Scientist: How does this antibody Fv sit on its target, the protein component of bacterial ribonuclease P?

Target: MSGFSLRKDERILKGPHFKEVLTKGEKFQTGNFTVIFNPNDADKNRLGITVSKKVGNAVKRNRVKRLVREFFRLNKTQIPCCHDIVFIAKKGAASLNYFTLYEELKGFLE

Starting design: VH: QVQLVQSGAEVKKPGASVKVSCKAFGYDFTLYYIHWVRQAPGQGLEWVGWINPYDGDTNYAQKFQGRVTMTRDTSISTAYMELSRLRSDDTAVYYCARRQTLTRSFDIWGQGTMVTVSS VL: DIQMTQSPSSVSASVGDRVTIACRASESIKSWLNWYQQRPGKAPQLLIYASDTLQSGVPSRFSGSGSGTDFTLTINSLQPEDFATYYCQQVWTSPTTFGGGTKLEIK

Co-folded model of the target and the binder:
């Protein structure tokens, strides 16, 4: 996998696409995340991330976003094409590292 | 190891209700949707609905709206389907199935529960 | 709702034969199609998901193909345990819907 960050076409733009996932999407829920997802008409999986302000300051929220992006990037081959996937991080997500995040979210891939 | 075990066969009269249970083993029950599918004798598969065990949210096929209720008890990893106002054409084997999250495939099925509705 | 039509409704074949079962969707479901095998008196078992991907533990004599509206399940070199009923299922849109089934019989 190449790239410093996710490509623009691998992100869900706010607005109609985001709303469609929220209204029609299925849920996978854990203690620290709600993952909402739906098949899409694109030729790539697309990732959205929302981190609750209850998670903490901008540094903590950005760290959680980086962990979720890393989870998505490292497990791309286990995600069938093609989905729009929105991760909603909850308050406890700030205490996670990659290993504990993976253990919490691996059931999404299974 | 991973399995779904359903309650035993039921014989009911028209107008009664039936409640079928589906107990999960070997995985975290709250992570995956449970679907219910029925099969009348000699017939194909008919989707009844799903429940999300995490929050109890449900979705029912239009045909069963108002007659079916799906619930769960997370403390014993068990899903339930209750069908009311039974008719003879509700005679079928009722299956529960776990749906895989991303493939939407039903990868684990219960053994089925025969429900017979006769006068 | 998306209608799924299977053909043929039944097929007779011998051990060692190659059998092809068709499934057609009333509108495009892309590759969001699963195949199940149901032996008499048993629950269905997943064979194939995403049109062409074998479930773990399924013998390689089973294969799936197709996208859009037309899909095929192929069984190469039939074995005695393959005589069963086969169902396709679309999982593109809610509600999920099944084909009517194809019964594979000996001879």
């Amino acid at each position: 996998m190449s790239g410093f960050s996710l490509r623009k076409d691998e992100r869900i733009l706010k607005g109609p696409h985001f709303k469609e996932v929220l209204t029609k999407g299925e849920k996978f829920q854990t203690g620290n995340f709600t993952v909402i997802f739906n098949p899409n008409d694109a030729d790539k999986n697309r990732l959205g991330i929302t981190v609750s302000k209850k998670v903490g300051n901008a540094v903590k929220r950005n760290r959680v976003k980086r962990l979720v992006r890393e989870f998505f990037r490292l497990n791309k081959t286990q995600i069938p094409c093609c989905h729009d996937i929105v991760f909603i991080a909850k308050k406890g997500a700030a205490s996670l590292n990659y290993f504990t995040l993976y253990e919490e979210l691996k059931g999404f891939l299974e | 190891q991973v399995q779904l075990v359903q309650s035993g066969a039921e014989v009911k009269k028209p107008g009664a209700s039936v409640k079928v249970s589906c107990k999960a083993f070997g995985y975290d029950f709250t992570l995956y949707y449970i679907h219910w599918v029925r099969q009348a004798p000699g017939q194909g598969l008919e989707w009844v609905g799903w429940i999300n065990p995490y929050d109890g949210d449900t979705n029912y096929a239009q045909k069963f709206q108002g007659r079916v209720t799906m619930t769960r008890d997370t403390s014993i990893s068990t899903a339930y389907m209750e069908l009311s106002r039974l008719r003879s054409d509700d005679t079928a084997v009722y299956y529960c199935a776990r749906r895989q999250t991303l493939t939407r495939s039903f990868d684990i099925w219960g053994q089925g529960t025969m429900v017979t509705v006769s006068s | 709702d998306i209608q799924m039509t299977q053909s043929p409704s039944s097929v007779s074949a011998s051990v060692g034969d190659r059998v092809t079962i068709a499934c057609r969707a009333s509108e495009s479901i892309k590759s969001w199609l699963n195949w199940y095998q149901q032996r008499p008196g048993k629950a269905p078992q997943l064979l194939i998901y995403a049109s062409d991907t074998l479930q773990s533990g399924v013998p390689s004599r089973f294969s799936g193909s197709g996208s859009g509206t037309d899909f095929t399940l192929t069984i190469n070199s039939l074995q005695p345990e393959d005589f069963a009923t086969y169902y396709c299922q679309q999982v593109w849109t809610s509600p999920t819907t099944f084909g009517g089934g194809t019964k594979l019989e000996i001879k």

Colleague: The structures and binding outcomes here are all computed, not measured. Numbering runs sequentially along each chain. In CDR-H3, heavy T101 and L102 rest against a largely hydrophobic patch around target F108, while heavy R99 and R104 both pair with target E26. Heavy L31, Y33, N52 and Y54 line the target stretch from K27 to T30, which is mostly strand. Light W32 and W92 lean on target P39.

Scientist: The first trial changes heavy R104, which also hydrogen-bonds to target N38 and lies against P39. What's your verdict on heavy R104F: a help, a hindrance, or neither?

Colleague: A large hindrance to predicted binding. The variant can't be placed reliably on the target, so its contacts are unknown. Phenylalanine offers neither charge nor hydrogen-bond donors, which probably matters beside target E26. The starting design remains the current lead.

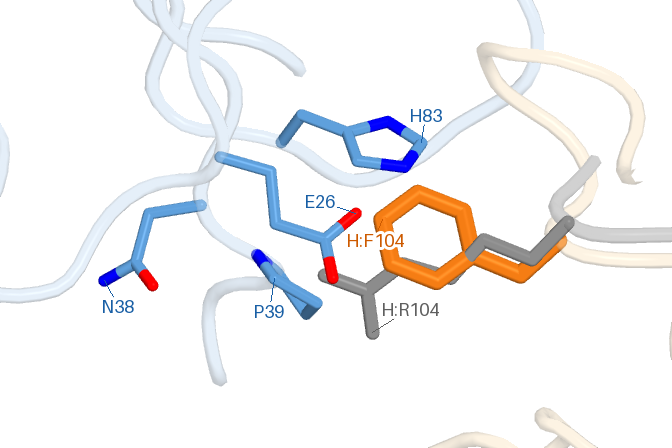
Heavy R104F, with the old side chain in gray, the new one in orange, and target E26, N38, P39 and H83 in blue. Only one of the repeated predictions is pictured each time, with dashes for its possible hydrogen bonds; the text counts only contacts that most of the models share.

Scientist: Light K30, in CDR-L1, forms a salt bridge with target D41. Is light K30E an improvement over the current lead?

Colleague: No, it's a predicted step backward, and is dropped. The glutamate finds no lasting partner, and heavy Y33 loses its hydrogen bond to the target K27 backbone. Repulsion from the negative target D41 is a plausible cause.

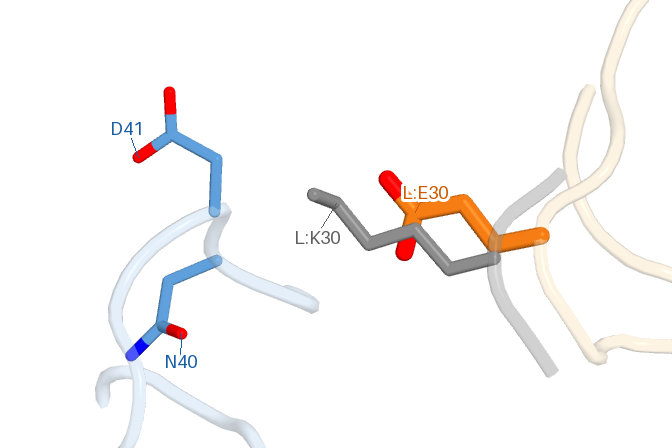
Light K30E beside target N40 and D41.

Scientist: Heavy Y32, in CDR-H1, rests on target G107 in a helix and hydrogen-bonds to its backbone. Would heavy Y32H strengthen the grip?

Colleague: No, modelled binding stays roughly where it was, so tyrosine stays. Histidine only grazes target G107 and E110, while heavy L102 gains contact with target F37. The tyrosine's contacts may be modest contributors, or their loss may be offset.

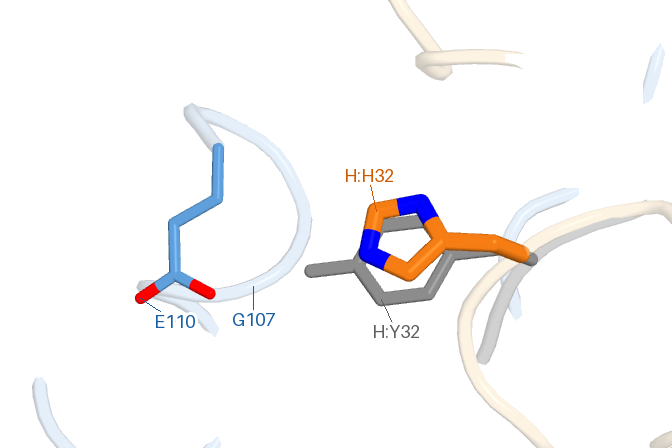
Heavy Y32H with target G107 and E110.

Scientist: Light W32, in CDR-L1, lies against target P39 and H83. Does the light W32H variant hold on more tightly?

Colleague: Seemingly not; its predicted grip stays similar, and the lead is unchanged. Histidine keeps target P39 but loses H83, and light K30 trades its salt bridge with target D41 for a backbone hydrogen bond. The tryptophan's extra reach looks dispensable.

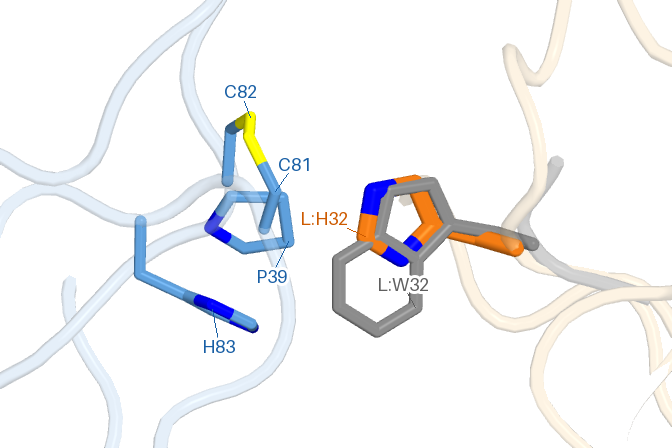
Light W32H near target P39, C81, C82 and H83.

Scientist: Heavy R99, in CDR-H3, makes a salt bridge to target E26 on a strand. What's the binding outcome of heavy R99Q?

Colleague: A predicted improvement, making this variant the current lead. Glutamine hydrogen-bonds to target E26, and heavy Y33 now presses against that glutamate too, though heavy N52 loses its bond to target Q29. With heavy R104 already pairing with target E26, removing another bulky positive side chain may ease crowding or repulsion.

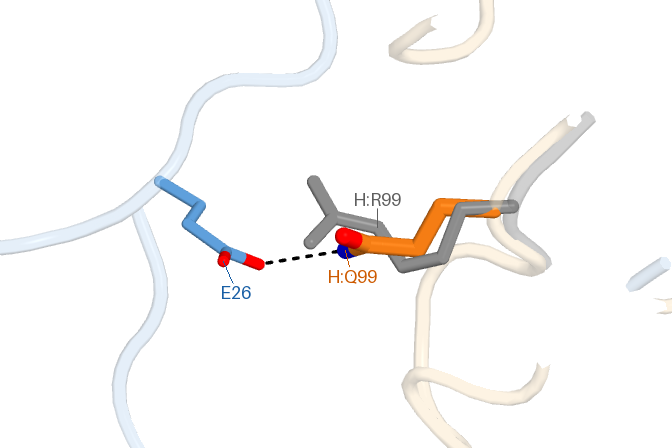
Heavy R99Q next to target E26.

Scientist: In this lead, heavy R104 still engages target E26, N38 and P39. With heavy Q99 in place, is heavy R104F a help, a hindrance, or neither?

Colleague: Again a large predicted hindrance, so arginine stays. No trustworthy bound arrangement emerges. The swap removes the remaining salt-bridge partner of target E26, and an aromatic ring presumably can't compensate.

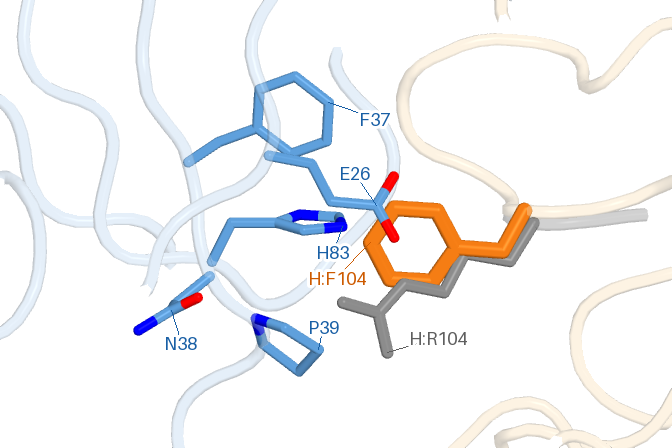
Heavy R104F among target E26, F37, N38, P39 and H83.

Scientist: Heavy Q100, also in CDR-H3, just brushes E110 at the target's C-terminus. Is heavy Q100R an improvement over the current lead?

Colleague: Yes, a computed improvement, carried forward alongside heavy R99Q. Arginine lies along target E110 and hydrogen-bonds to its backbone. Heavy Y32 also meets target F28, heavy L102 contacts target L109, and heavy N52 regains target Q29. A longer, positive side chain likely suits this acidic end of the target, although no salt bridge appears.

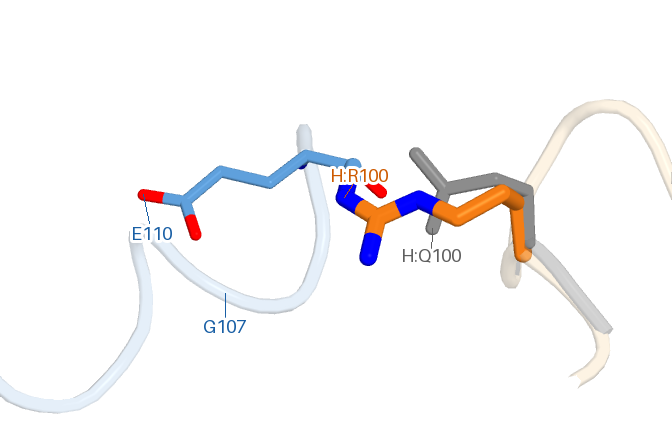
Heavy Q100R with target G107 and E110.

Scientist: Heavy N52, in CDR-H2, has that hydrogen bond to target Q29. Would heavy N52D strengthen the grip?

Colleague: No, predicted binding hardly moves, and the swap isn't kept. Aspartate preserves the bond, heavy D55 and D57 form salt bridges with target K27, and heavy D55 also bonds to target Q29. These additions may barely repay the cost of pulling charged groups out of water.

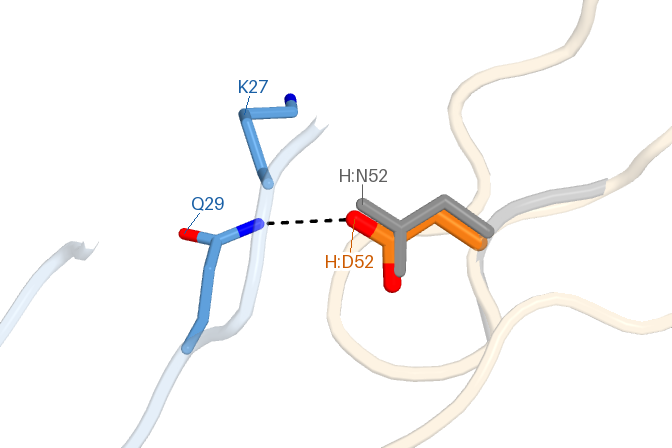
Heavy N52D beside target K27 and Q29.

Scientist: The next trial returns to light W32, still against target P39 and H83. Does light W32I hold on more tightly?

Colleague: Seemingly not; the modelled grip stays similar, so tryptophan remains. Isoleucine keeps only target P39. Heavy T101 gains contacts with target F28 and the F108 backbone, and light K30 settles against target D41, while heavy L102 loses target L109. As with histidine, covering the proline appears sufficient.

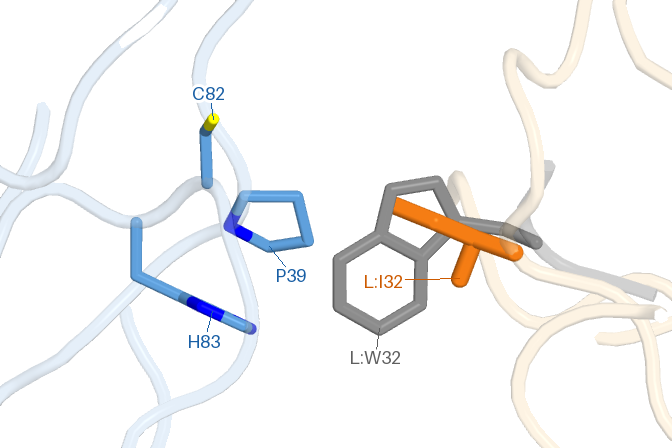
Light W32I near target P39, C82 and H83.

Scientist: In the current lead, light K30 bonds to the target N40 backbone as well as pairing with D41. What's the binding outcome of light K30L?

Colleague: No meaningful shift is predicted, and lysine stays. Leucine rests against target D41, and light W92 picks up target N40. The salt bridge thus seems optional, suggesting that the earlier glutamate suffered from its negative charge.

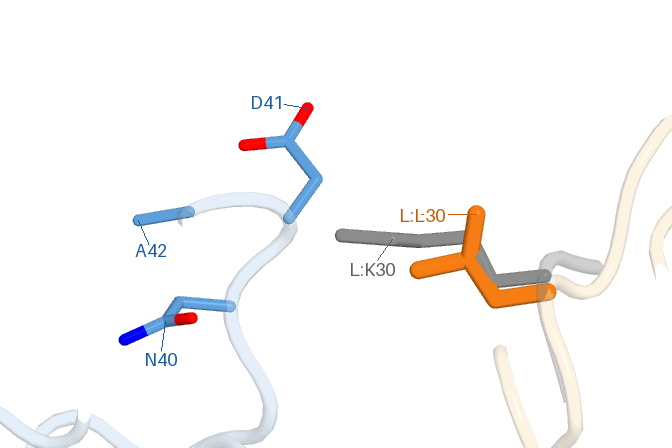
Light K30L with target N40, D41 and A42.

Scientist: Take that same lysine, with its links to target N40 and D41. Could you give me your verdict on light K30R: a help, a hindrance, or neither?

Colleague: Neither, really, in the prediction, so the lead stands. Arginine lies against target D41 and bonds to its backbone, without the salt bridge. This target loop apparently accepts positive and neutral neighbours about equally.

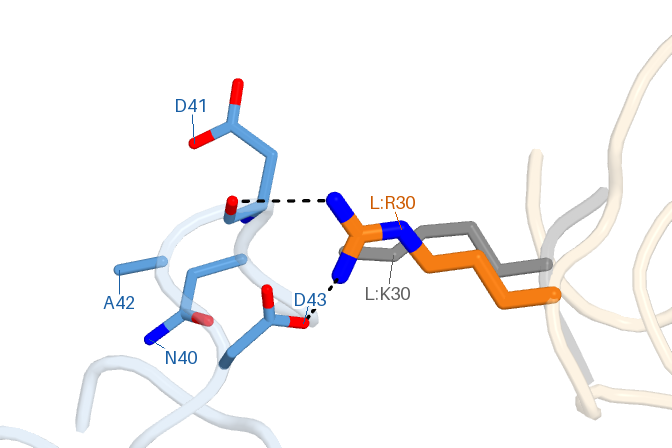
Light K30R alongside target N40, D41, A42 and D43.

Scientist: Heavy Q99 hydrogen-bonds to target E26. Is heavy Q99A an improvement over the current lead?

Colleague: No, it's predicted to be on par, and glutamine is retained. Alanine has no consistent contact with the target. Heavy T101 gains target F28 and a bond to the F108 backbone, while heavy N52 lets go of target Q29. This suggests the earlier gain owes more to removing arginine than to glutamine's hydrogen bond.

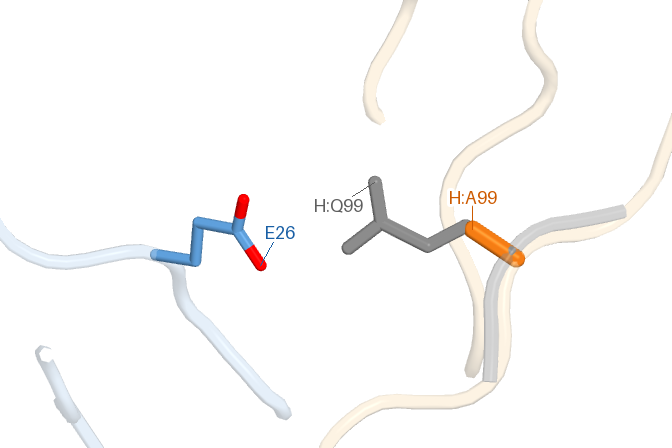
Heavy Q99A next to target E26.

Scientist: Heavy L102 nestles among target I79, P80, H83, F108 and L109, and its backbone hydrogen-bonds to H83. Would heavy L102Q strengthen the grip?

Colleague: No, it greatly weakens the predicted grip, so leucine stays. Glutamine keeps those contacts except target L109, and even adds a bond to the target F108 backbone, while heavy T101 reaches target F28. Burying a polar amide in this greasy pocket probably costs far more than the new bond returns.

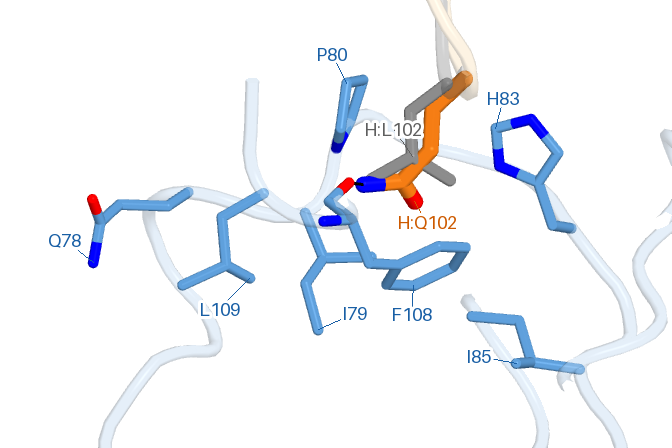
Heavy L102Q among target I79, P80, H83, F108 and L109.

Scientist: Next door, heavy T101 sits against target F37 and F108. Does heavy T101P hold on more tightly?

Colleague: Seemingly yes; predicted binding improves, and the swap joins the current lead. Proline touches the same phenylalanines, so the contacts alone don't explain the gain. Its ring may steady CDR-H3 in the bound shape, or suit the aromatic surface better than threonine's hydroxyl does.

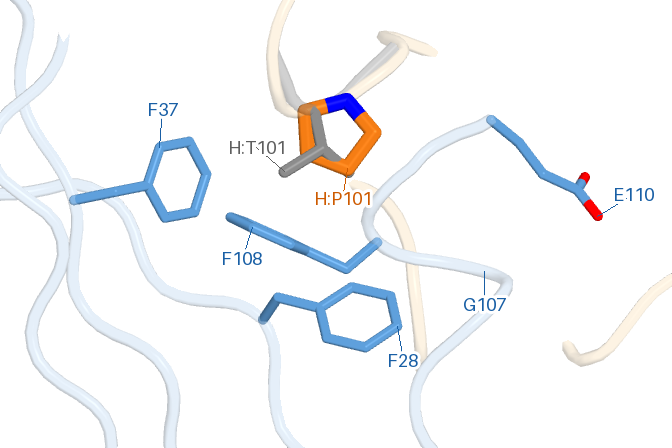
Heavy T101P with target F28, F37, G107, F108 and E110.

Scientist: Beside that proline, heavy L102 still fills the pocket formed by target I79, P80, H83, F108 and L109. What's the binding outcome of heavy L102K?

Colleague: A large predicted reduction, and the swap is discarded. Lysine keeps the backbone bond to target H83, touches target P80, L109 and E110, and bonds to the target Q78 and L109 backbones. However, it loses the packing against target I79, H83 and F108. Like glutamine, it is probably too polar for this pocket.

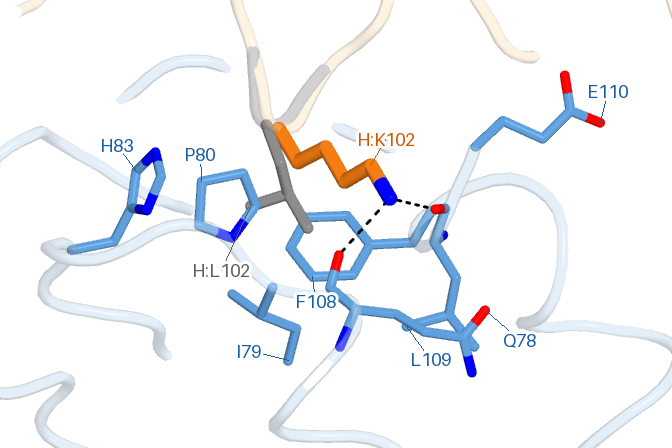
Heavy L102K among target Q78, I79, P80, H83, F108, L109 and E110.

Scientist: Which design comes out best overall?

Colleague: The one carrying heavy R99Q, Q100R and T101P. Its predicted binding is far better than the starting design's, and its interface is modelled with confidence.

Final design: VH: QVQLVQSGAEVKKPGASVKVSCKAFGYDFTLYYIHWVRQAPGQGLEWVGWINPYDGDTNYAQKFQGRVTMTRDTSISTAYMELSRLRSDDTAVYYCARQRPLTRSFDIWGQGTMVTVSS VL: DIQMTQSPSSVSASVGDRVTIACRASESIKSWLNWYQQRPGKAPQLLIYASDTLQSGVPSRFSGSGSGTDFTLTINSLQPEDFATYYCQQVWTSPTTFGGGTKLEIK

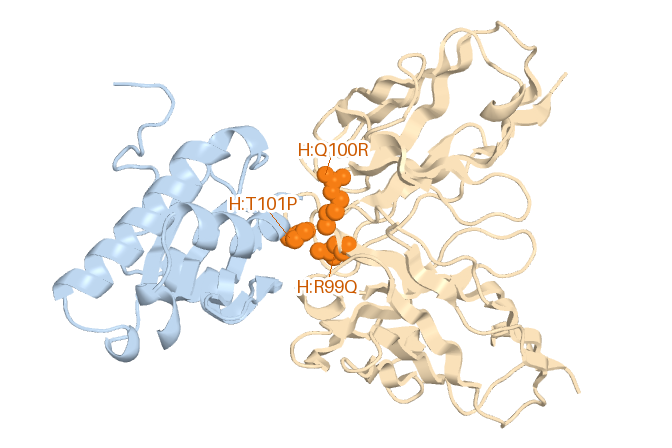
The whole final complex, with the target in pale blue, the binder in pale orange, and side chains that differ from the start as orange spheres.

Scientist: So what does this target want from a binder?

Colleague: The predictions favor an interface built around CDR-H3. They call for a hydrophobic leucine at heavy 102, in the pocket around target I79 and F108, and an arginine at heavy 104 to pair with target E26. They also prefer proline at heavy 101 against the target's phenylalanines, arginine at heavy 100 along target E110, and a neutral residue smaller than arginine, such as glutamine or alanine, at heavy 99.

Heavy 32, heavy 52 and light 32 tolerate the swaps tried, and light 30 accepts lysine, arginine or leucine. The predictions argue against glutamate at light 30 near target D41, and most strongly against phenylalanine at heavy 104 or a polar or charged side chain at heavy 102, even one that adds hydrogen bonds.